# An antibody Fv against a bacterial virulence factor domain

The surface this antibody covers is mostly helical, with a connecting loop and the edge of a strand completing the site. It belongs to a bacterial virulence factor domain-containing protein, and it mixes exposed hydrophobic side chains with charged and polar ones.

Target sequence: MATYKILYWQEVPSQIKADDGVDEITLPMPPRFMERIDLLAAKRKLQHADEYLAQWKWSEEEEREGSAEDVAEAVKAELESQAEW

Starting Fv: VH: EVQLVESGGALVQPGRSLRLSCAASGFTFSDSNMHWVRQAPGKGLEWVSGIYADVGDTGYADSVKGRFTISRDNAKNSLYLQVNSLRAEDTALYYCVKAERISPGVPGSWRSFHYWGQGTLVTVSS VL: DIVMTQFPLSLPVTPGEPASISCRSSQSLLAPNGYNYLDWYLQKPGQSPQLLIYLASNRFSGVPDRFSGSGSGTDFTLKISRVEAEDVGVYYCMQGVSYYTFGQGTRLEIK

In silico complex, binder last:
Amino acid sequence: MATYKILYWQEVPSQIKADDGVDEITLPMPPRFMERIDLLAAKRKLQHADEYLAQWKWSEEEEREGSAEDVAEAVKAELESQAEW
Amino acid sequence: EVQLVESGGALVQPGRSLRLSCAASGFTFSDSNMHWVRQAPGKGLEWVSGIYADVGDTGYADSVKGRFTISRDNAKNSLYLQVNSLRAEDTALYYCVKAERISPGVPGSWRSFHYWGQGTLVTVSS
Amino acid sequence: DIVMTQFPLSLPVTPGEPASISCRSSQSLLAPNGYNYLDWYLQKPGQSPQLLIYLASNRFSGVPDRFSGSGSGTDFTLKISRVEAEDVGVYYCMQGVSYYTFGQGTRLEIK
């Protein structure tokens, strides 16, 4: 049993953190997710604003059966499949 | 090779205006975030203003807000700083600065000041 | 505004000896993404500033590995493992969380 949470910049996920009591795993999303964040920050005029860093927010923690590594990889795959860009 | 060459600094009286310029070469100017940083004689560094590549999002230090205007001309590979209502405390060497994304996937790594010009001196004296 | 304070302001060093410069911010520089938005710059005599360390601990391209950065939150340290004559100059820390603010500088000199 592991807990996990996802770090977002607004609606875009950037990394997953999972913890099963034995291991803590931090797993980044593929680079295109950071490219998307950069694009949106420019379009939404948030790059130089004090608010750019305030957009980074962790989701609430959730639980899932498996090791920290297995859960992080599964969540990453699900987030990748949901991206429409 | 990245090159940044500032110009337009001069000796002026308080209340006057100047336009500082920075000629850029050796990189794709339109893709770069650009900044002005100043250094009063014998003093430390002070960020003045920044402008983002795509939509021209801008930021200003409180000390210059409302008096200075940053702009860019991507066709001429040039960065500008319009400095109005100059005060004695604006006396400084003004550096043109290029920010660059060093590492994809590192959030906001472009907020660092990677390349600096040699500066142009503004002296405000009565 | 975030205030950046450096210690010491003047640092005489014997060549070959280590040096350590401290930087303290009035607010945390640790973003929710786990990165500390703290840079170190060196201004050698008669030259423009140059980036040494970004995001607290990453050396910029071409910076010797005798330079290292550490710290998190409000307290940061730049270390030089063995000071060389070319390291003389003024060292500045800078926060990149709320626009940009530099520390007042630390002058490193050979004694």

All structures and binding effects here are computed rather than measured, and the predictions may be mistaken. Numbering is sequential along each chain, without antibody-specific conventions. Binder residues are labelled heavy-chain or light-chain, and all others belong to the target. Each design edits the baseline, the best design so far.

## The surface from Q47 to W56

With heavy-chain I51Y and W110T, the binder is predicted to bind the target less avidly. Heavy-chain I51 only grazes target H48, whereas heavy-chain W110, in CDR-H3, rests against Q47 and Y52. Threonine cannot match the broad face of an indole, a plausible cost. The variant has no reliable placement on the target, however, and either edit could be responsible.

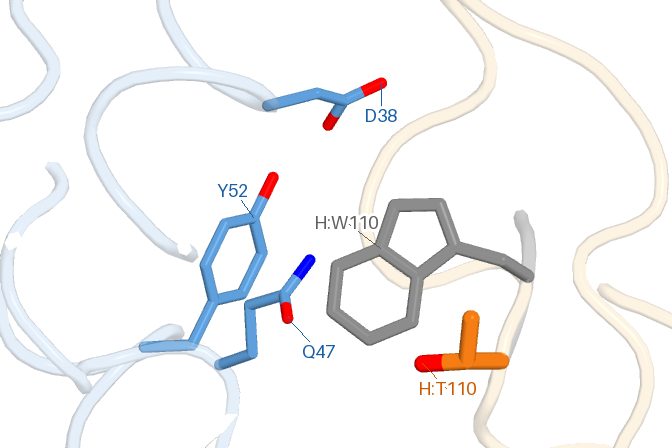
Heavy-chain W110T near target D38, Q47 and Y52, with the old side chain gray, the new one orange and target residues blue. Throughout, dashed lines are the polar contacts of just the one model drawn; a bond that most other predictions lack is treated as absent in the text.

The variant with heavy-chain P107L and light-chain Y37V is set against the baseline, and its predicted binding is inferior. Heavy-chain P107 lies against target M34 and W56, and light-chain Y37 against L53. The new contacts are uncertain, but leucine removes proline's backbone constraint and valine shortens the reach toward L53. Hydrophobicity alone may be no substitute for shape.

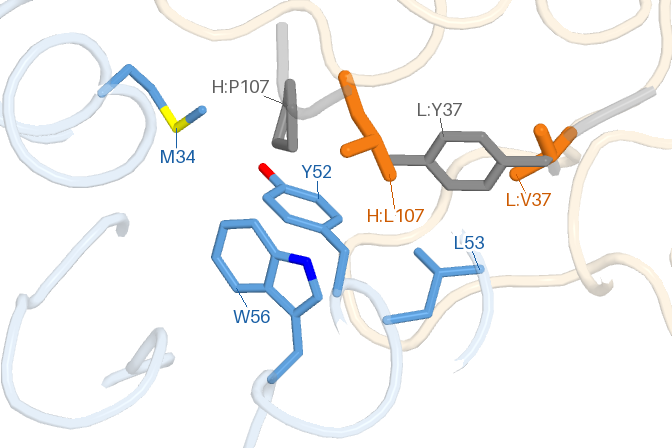
Heavy-chain P107L and light-chain Y37V with target M34, Y52, L53 and W56.

Applied to the baseline, heavy-chain Y52I and D57I with light-chain V97L are predicted to disfavor binding. In CDR-H2, heavy-chain Y52 touches target Q47 and H48, and both it and heavy-chain D57 hydrogen-bond to H48. Light-chain V97 meets L53. No dependable arrangement emerges for the variant. Isoleucine cannot replace the aspartate's side-chain hydrogen bond, which offers one possible explanation.

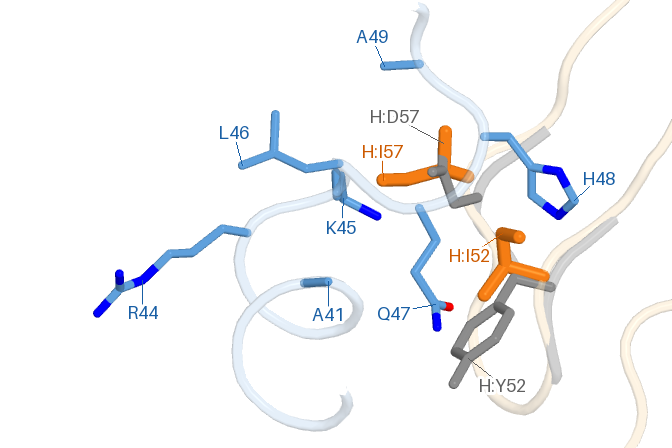
Heavy-chain D57I and Y52I, laid onto the earlier design's pose, near target K45, Q47 and H48.

In the variant with heavy-chain D54T and light-chain V97L, the modelled bond with the target is weaker than in the baseline. Heavy-chain D54 merely brushes target A42, and light-chain V97 sits against L53. One edit removes a charge and the other enlarges a hydrophobic side chain, but with the variant's position unresolved, the contacts give no explanation.

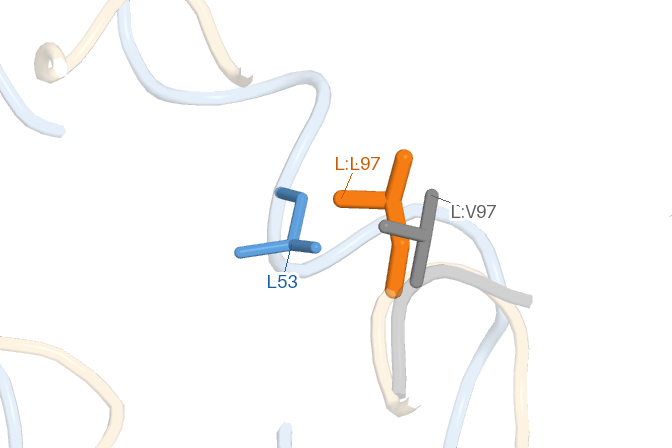
Light-chain V97L, laid onto the earlier design's pose, beside target L53.

Heavy-chain W110N with light-chain Y37F likely disfavors complex formation. The light-chain edit keeps the ring that meets target L53 and drops only its hydroxyl. The heavy-chain edit leaves a small amide where an indole covers Q47 and Y52. The new geometry is uncertain, though both small replacements for this tryptophan fit the idea that its bulk matters.

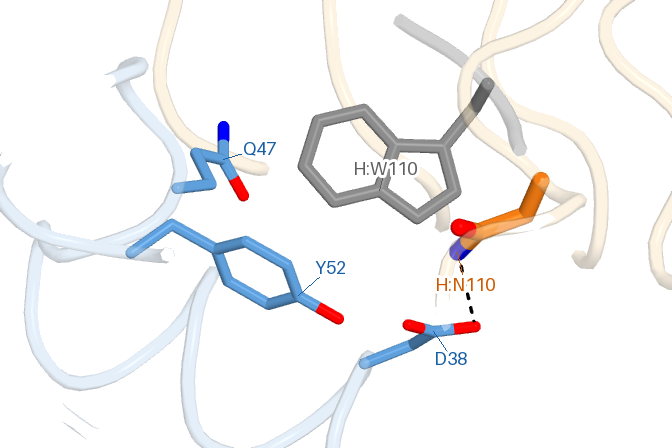
Heavy-chain W110N with target D38, Q47 and Y52.

## CDR-H3 and the helix bearing D38

The variant with heavy-chain R101G and G105N is expected to bind less tightly than the baseline. Heavy-chain R101 forms a salt bridge with target D38, while heavy-chain G105 skims M34. The variant cannot be placed with confidence. Glycine has no charge to offer D38, so the missing bridge is a natural suspect. The starting Fv remains the baseline.

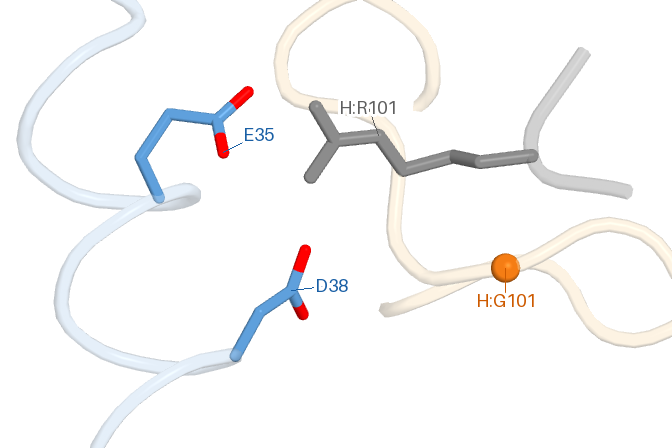
Heavy-chain R101G, laid onto the earlier design's pose, with target E35 and D38.

With heavy-chain T58P, G105D and S109L, the binder is predicted to bind more avidly. Heavy-chain S109 has no lasting contact, but the leucine lies against target D38 and Q47, plausibly covering their aliphatic portions. Heavy-chain D105 reaches P28, while the proline at heavy-chain 58 gives up threonine's faint touch on H48.

The binder also shifts. Heavy-chain V55 gains contact with target K43, heavy-chain D57 forms a salt bridge with K45, and heavy-chain R101 meets M34. Light-chain N33 and Y37 leave W56 and L53, respectively. The credit cannot be divided, and all three edits enter the baseline.

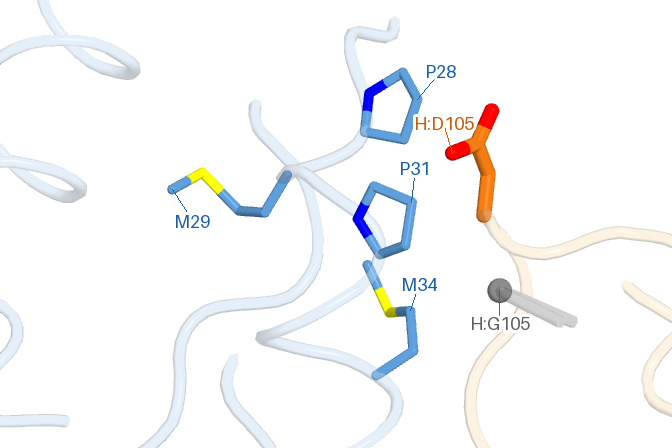
Heavy-chain G105D with target P28, M29, P31 and M34.

Compared with this new baseline, the variant with heavy-chain G108V and light-chain P32G has far inferior predicted binding. The backbone of heavy-chain G108 hydrogen-bonds to target D38 and Y52, and light-chain P32 rests on W56. The variant finds no trustworthy position. A branched side chain could obstruct that close backbone approach, while glycine removes the ring lying against W56.

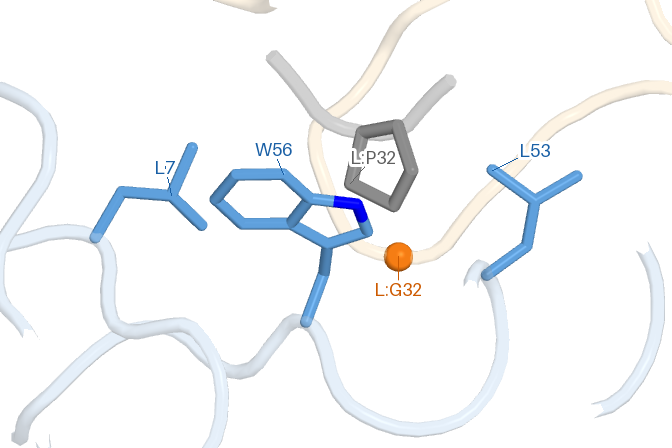
Light-chain P32G with target L7, L53 and W56.

## The CDR-H2 edge near A42 and K45

Applied to the baseline, heavy-chain G56S is predicted to disfavor binding. The glycine grazes target A42, and the serine grazes both A42 and Q47 without forming a firm contact. This edit stands alone, yet the contacts do not explain its cost. The loop may prefer a backbone conformation that glycine adopts more easily.

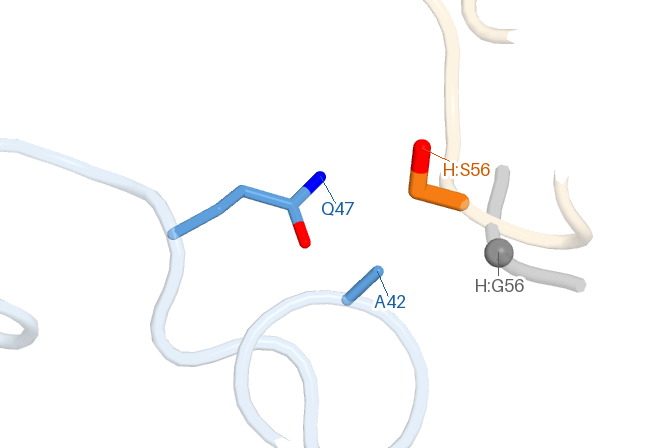
Heavy-chain G56S beside target A42 and Q47.

In the variant with heavy-chain D57Y and L109K, the computed bond with the target is weaker than in the baseline. Tyrosine removes the charge that pairs with target K45, and lysine replaces the compact hydrophobe against D38 and Q47. Lysine might in principle pair with D38, but no reliable structure shows it doing so. Either edit could account for the decline.

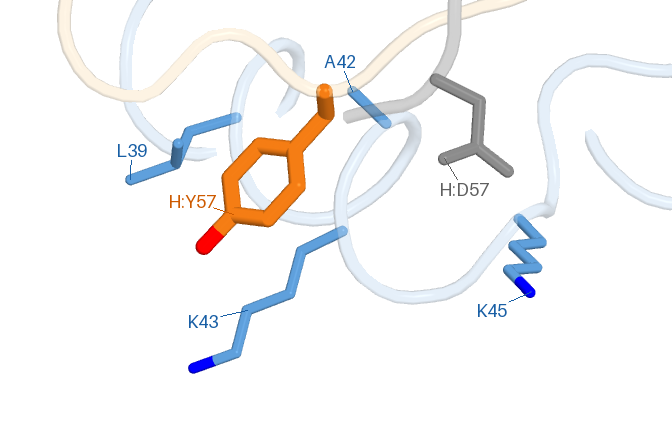
Heavy-chain D57Y with target L39, A42, K43 and K45.

## The tip of CDR-H3

Together, heavy-chain R101K, D105T and P107N likely disfavor complex formation. The original residues meet target M34 and D38, P28, and the M34, I37 and W56 patch, respectively. The new contacts are unresolved. Lysine keeps the charge but loses arginine's forked geometry, and asparagine brings a polar group to a hydrophobic patch, so several causes are possible.

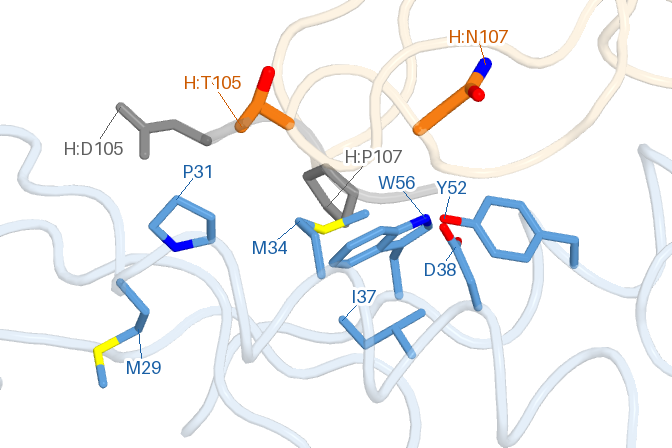
Heavy-chain P107N and D105T with target P31, M34, I37 and W56.

The variant with heavy-chain G108A and light-chain Y99F is expected to bind less tightly than the baseline. Phenylalanine keeps the contact with target H48. Alanine touches M34 and D38, but the glycine's backbone hydrogen bonds to D38 and Y52 disappear.

As the binder shifts, it gains contacts with target H48, Y52 and W56, while heavy-chain R101, D105 and P107 lose their contacts with M34, P28 and I37, respectively. Even a methyl group may displace this loop, although the light-chain edit is not ruled out.

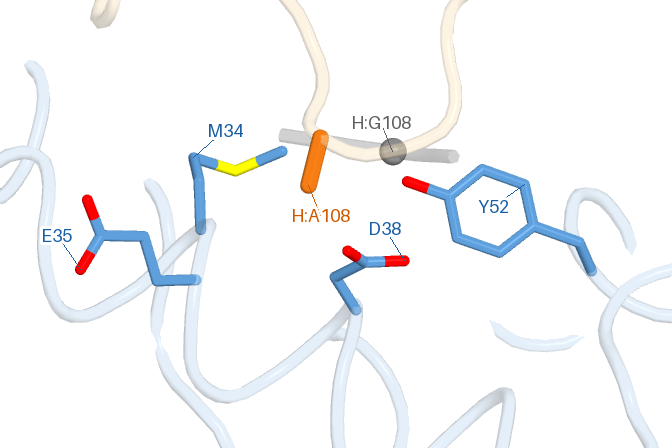
Heavy-chain G108A with target M34, E35, D38 and Y52.

With heavy-chain P104E and D105G, the binder is predicted to bind far less avidly. The proline and aspartate lie against target P31 and P28, respectively. Glutamate puts a flexible, charged chain in place of a nonpolar ring, and glycine removes the neighboring side chain altogether. The loop tip could lose both shape and contact, though the modelled complex is too uncertain to tell.

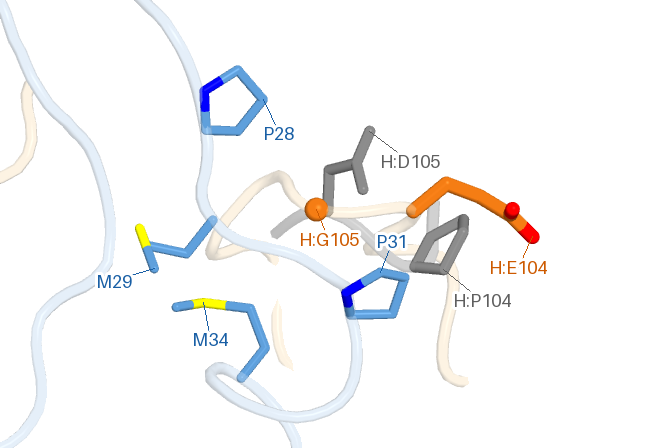
Heavy-chain D105G and P104E with target P28, M29, P31 and M34.

Set against the baseline, the variant with heavy-chain G108S and L109Y shows inferior predicted binding. Serine hydrogen-bonds to target Y52, but the backbone bond to D38 is lost. Tyrosine makes no lasting contact where leucine covers D38 and Q47.

The binder moves, gaining CDR-H2 contacts at target Q47 and H48 and losing contacts with K43, P28 and I37. Valine, alanine and serine at heavy-chain 108 all accompany a decline, which suggests a preference for glycine, although each comes with another edit.

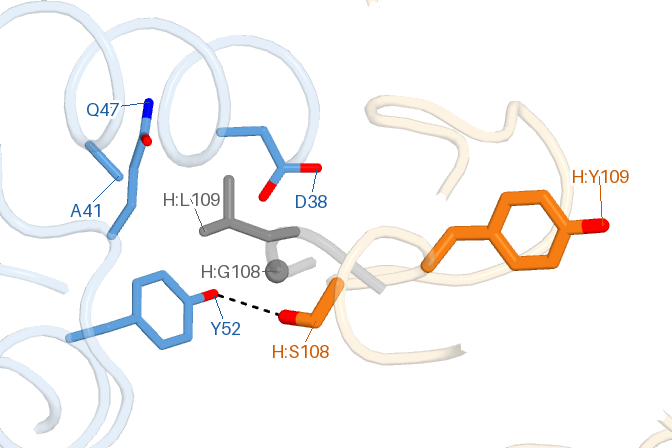
Heavy-chain G108S and L109Y with target D38, A41, Q47 and Y52.

## The light-chain and CDR-H2 flanks

Applied to the baseline, light-chain F60A and V97L are predicted to favor binding. Light-chain position 60 stays off the target with either residue. In CDR-L3, light-chain V97 now touches target A49, and the longer leucine reaches L53, a suitable hydrophobic partner. The same leucine appears in earlier, lower-ranked designs, so its value may depend on its companions or on the shifted binder. Both edits are carried forward.

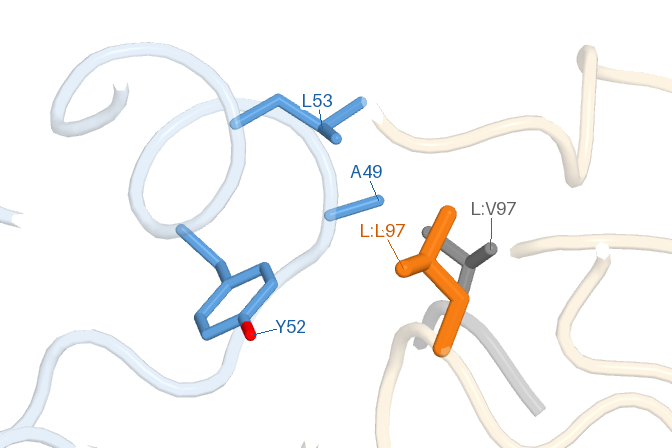
Light-chain V97L with target A49, Y52 and L53.

In the variant with heavy-chain D54S and light-chain G96L, the modelled bond with the target is stronger than in the baseline. The aspartate just brushes target L39, and the serine makes no steady contact. Light-chain 96 makes none before or after. The contacts leave the gain unexplained, though an indirect effect on loop shape is possible. Both edits join the baseline.

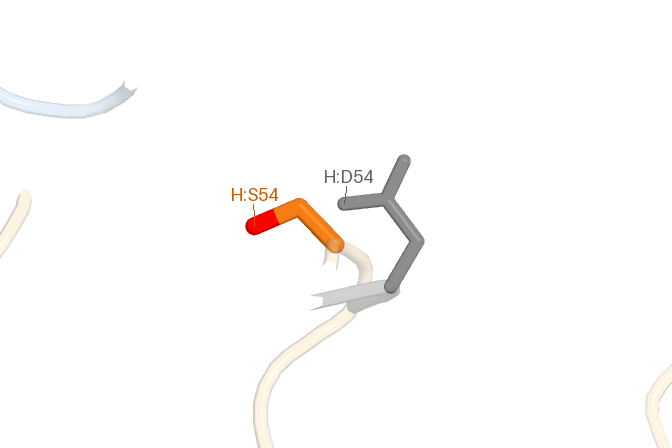
Heavy-chain D54S, with the old binder laid onto the new pose and no target residue close enough to be drawn.

Heavy-chain Y52V likely favors complex formation. The tyrosine lies against target Q47, whereas valine has no persistent contact, so this isolated edit gains while giving up an interaction. The smaller residue may leave its neighbors room to settle. The earlier isoleucine here comes with other edits and a different baseline, and so does not test that idea. Valine is retained.

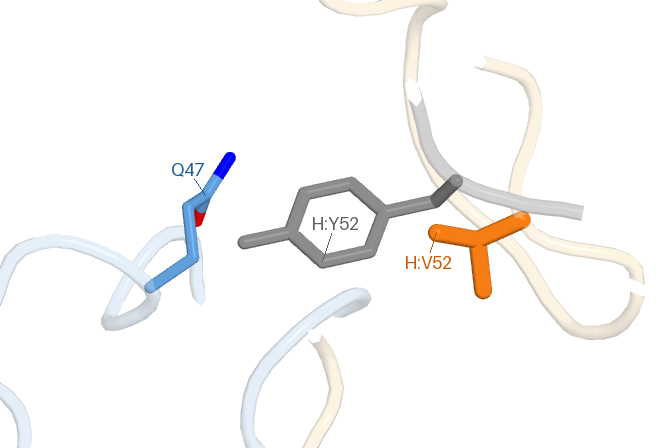
Heavy-chain Y52V beside target Q47.

The variant with heavy-chain S54D and light-chain P32V is expected to bind far less tightly than the baseline. The serine, in this baseline, skims target L39 and A42, and the restored aspartate makes no steady contact. Valine still meets W56 as proline does. Elsewhere, heavy-chain W110 loses its hydrogen bond to the Q47 backbone, and light-chain L97 loses its contact with A49. These distant losses suggest altered loop geometry, which either edit might cause.

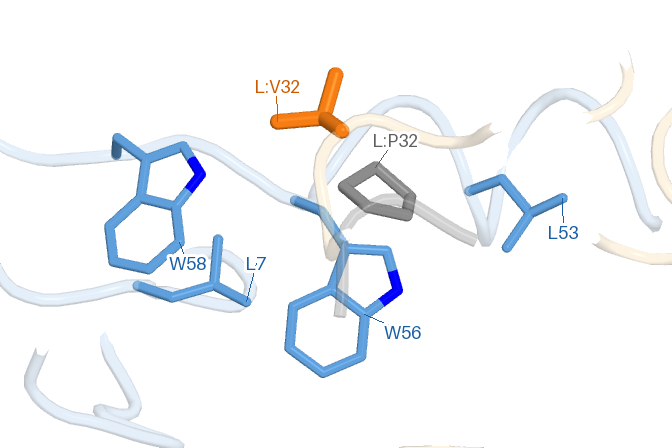
Light-chain P32V with target L7, L53, W56 and W58.

## The assembled interface

The best design carries heavy-chain Y52V, D54S, T58P, G105D and S109L with light-chain F60A, G96L and V97L. Its predicted binding is far better than that of the starting Fv, and its interface is modelled with confidence.

Final Fv: VH: EVQLVESGGALVQPGRSLRLSCAASGFTFSDSNMHWVRQAPGKGLEWVSGIVASVGDPGYADSVKGRFTISRDNAKNSLYLQVNSLRAEDTALYYCVKAERISPDVPGLWRSFHYWGQGTLVTVSS VL: DIVMTQFPLSLPVTPGEPASISCRSSQSLLAPNGYNYLDWYLQKPGQSPQLLIYLASNRASGVPDRFSGSGSGTDFTLKISRVEAEDVGVYYCMQLLSYYTFGQGTRLEIK

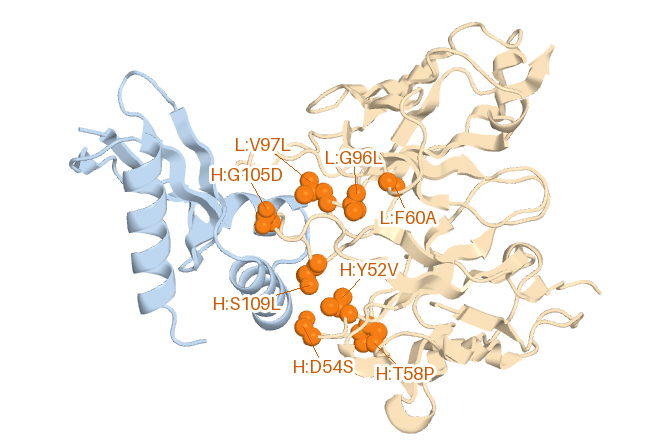
The whole final complex, with the target pale blue, the binder pale orange and side chains that differ from the start shown as orange spheres.

The predictions favor a closely fitted CDR-H3 along the target helix. Heavy-chain R101 and R111 supply positive charge to target D38, and heavy-chain G108 brings its backbone close enough to hydrogen-bond to the same residue. Compact nonpolar side chains surround this center: heavy-chain P104 against P31, heavy-chain P107 against M34, I37 and W56, and heavy-chain L109 against D38, A41, A42 and Q47. Heavy-chain D105 reaches P28, and the large heavy-chain W110 covers Q47.

On one flank, the favored design offers target K45 an acid, heavy-chain D57, and places heavy-chain V55 against L39 and K43. On the other, light-chain P32 and N33 meet W56, light-chain L97 covers A49 and L53, and light-chain S98 and Y99 lie against H48.

The predictions favor valine over tyrosine at heavy-chain 52 and glycine over serine at heavy-chain 56. More tentatively, because the evidence comes from combined edits, they argue against a side chain at heavy-chain 108, a small residue at heavy-chain 110, removal of the charged partners of target D38 and K45, and replacement of the contacting prolines.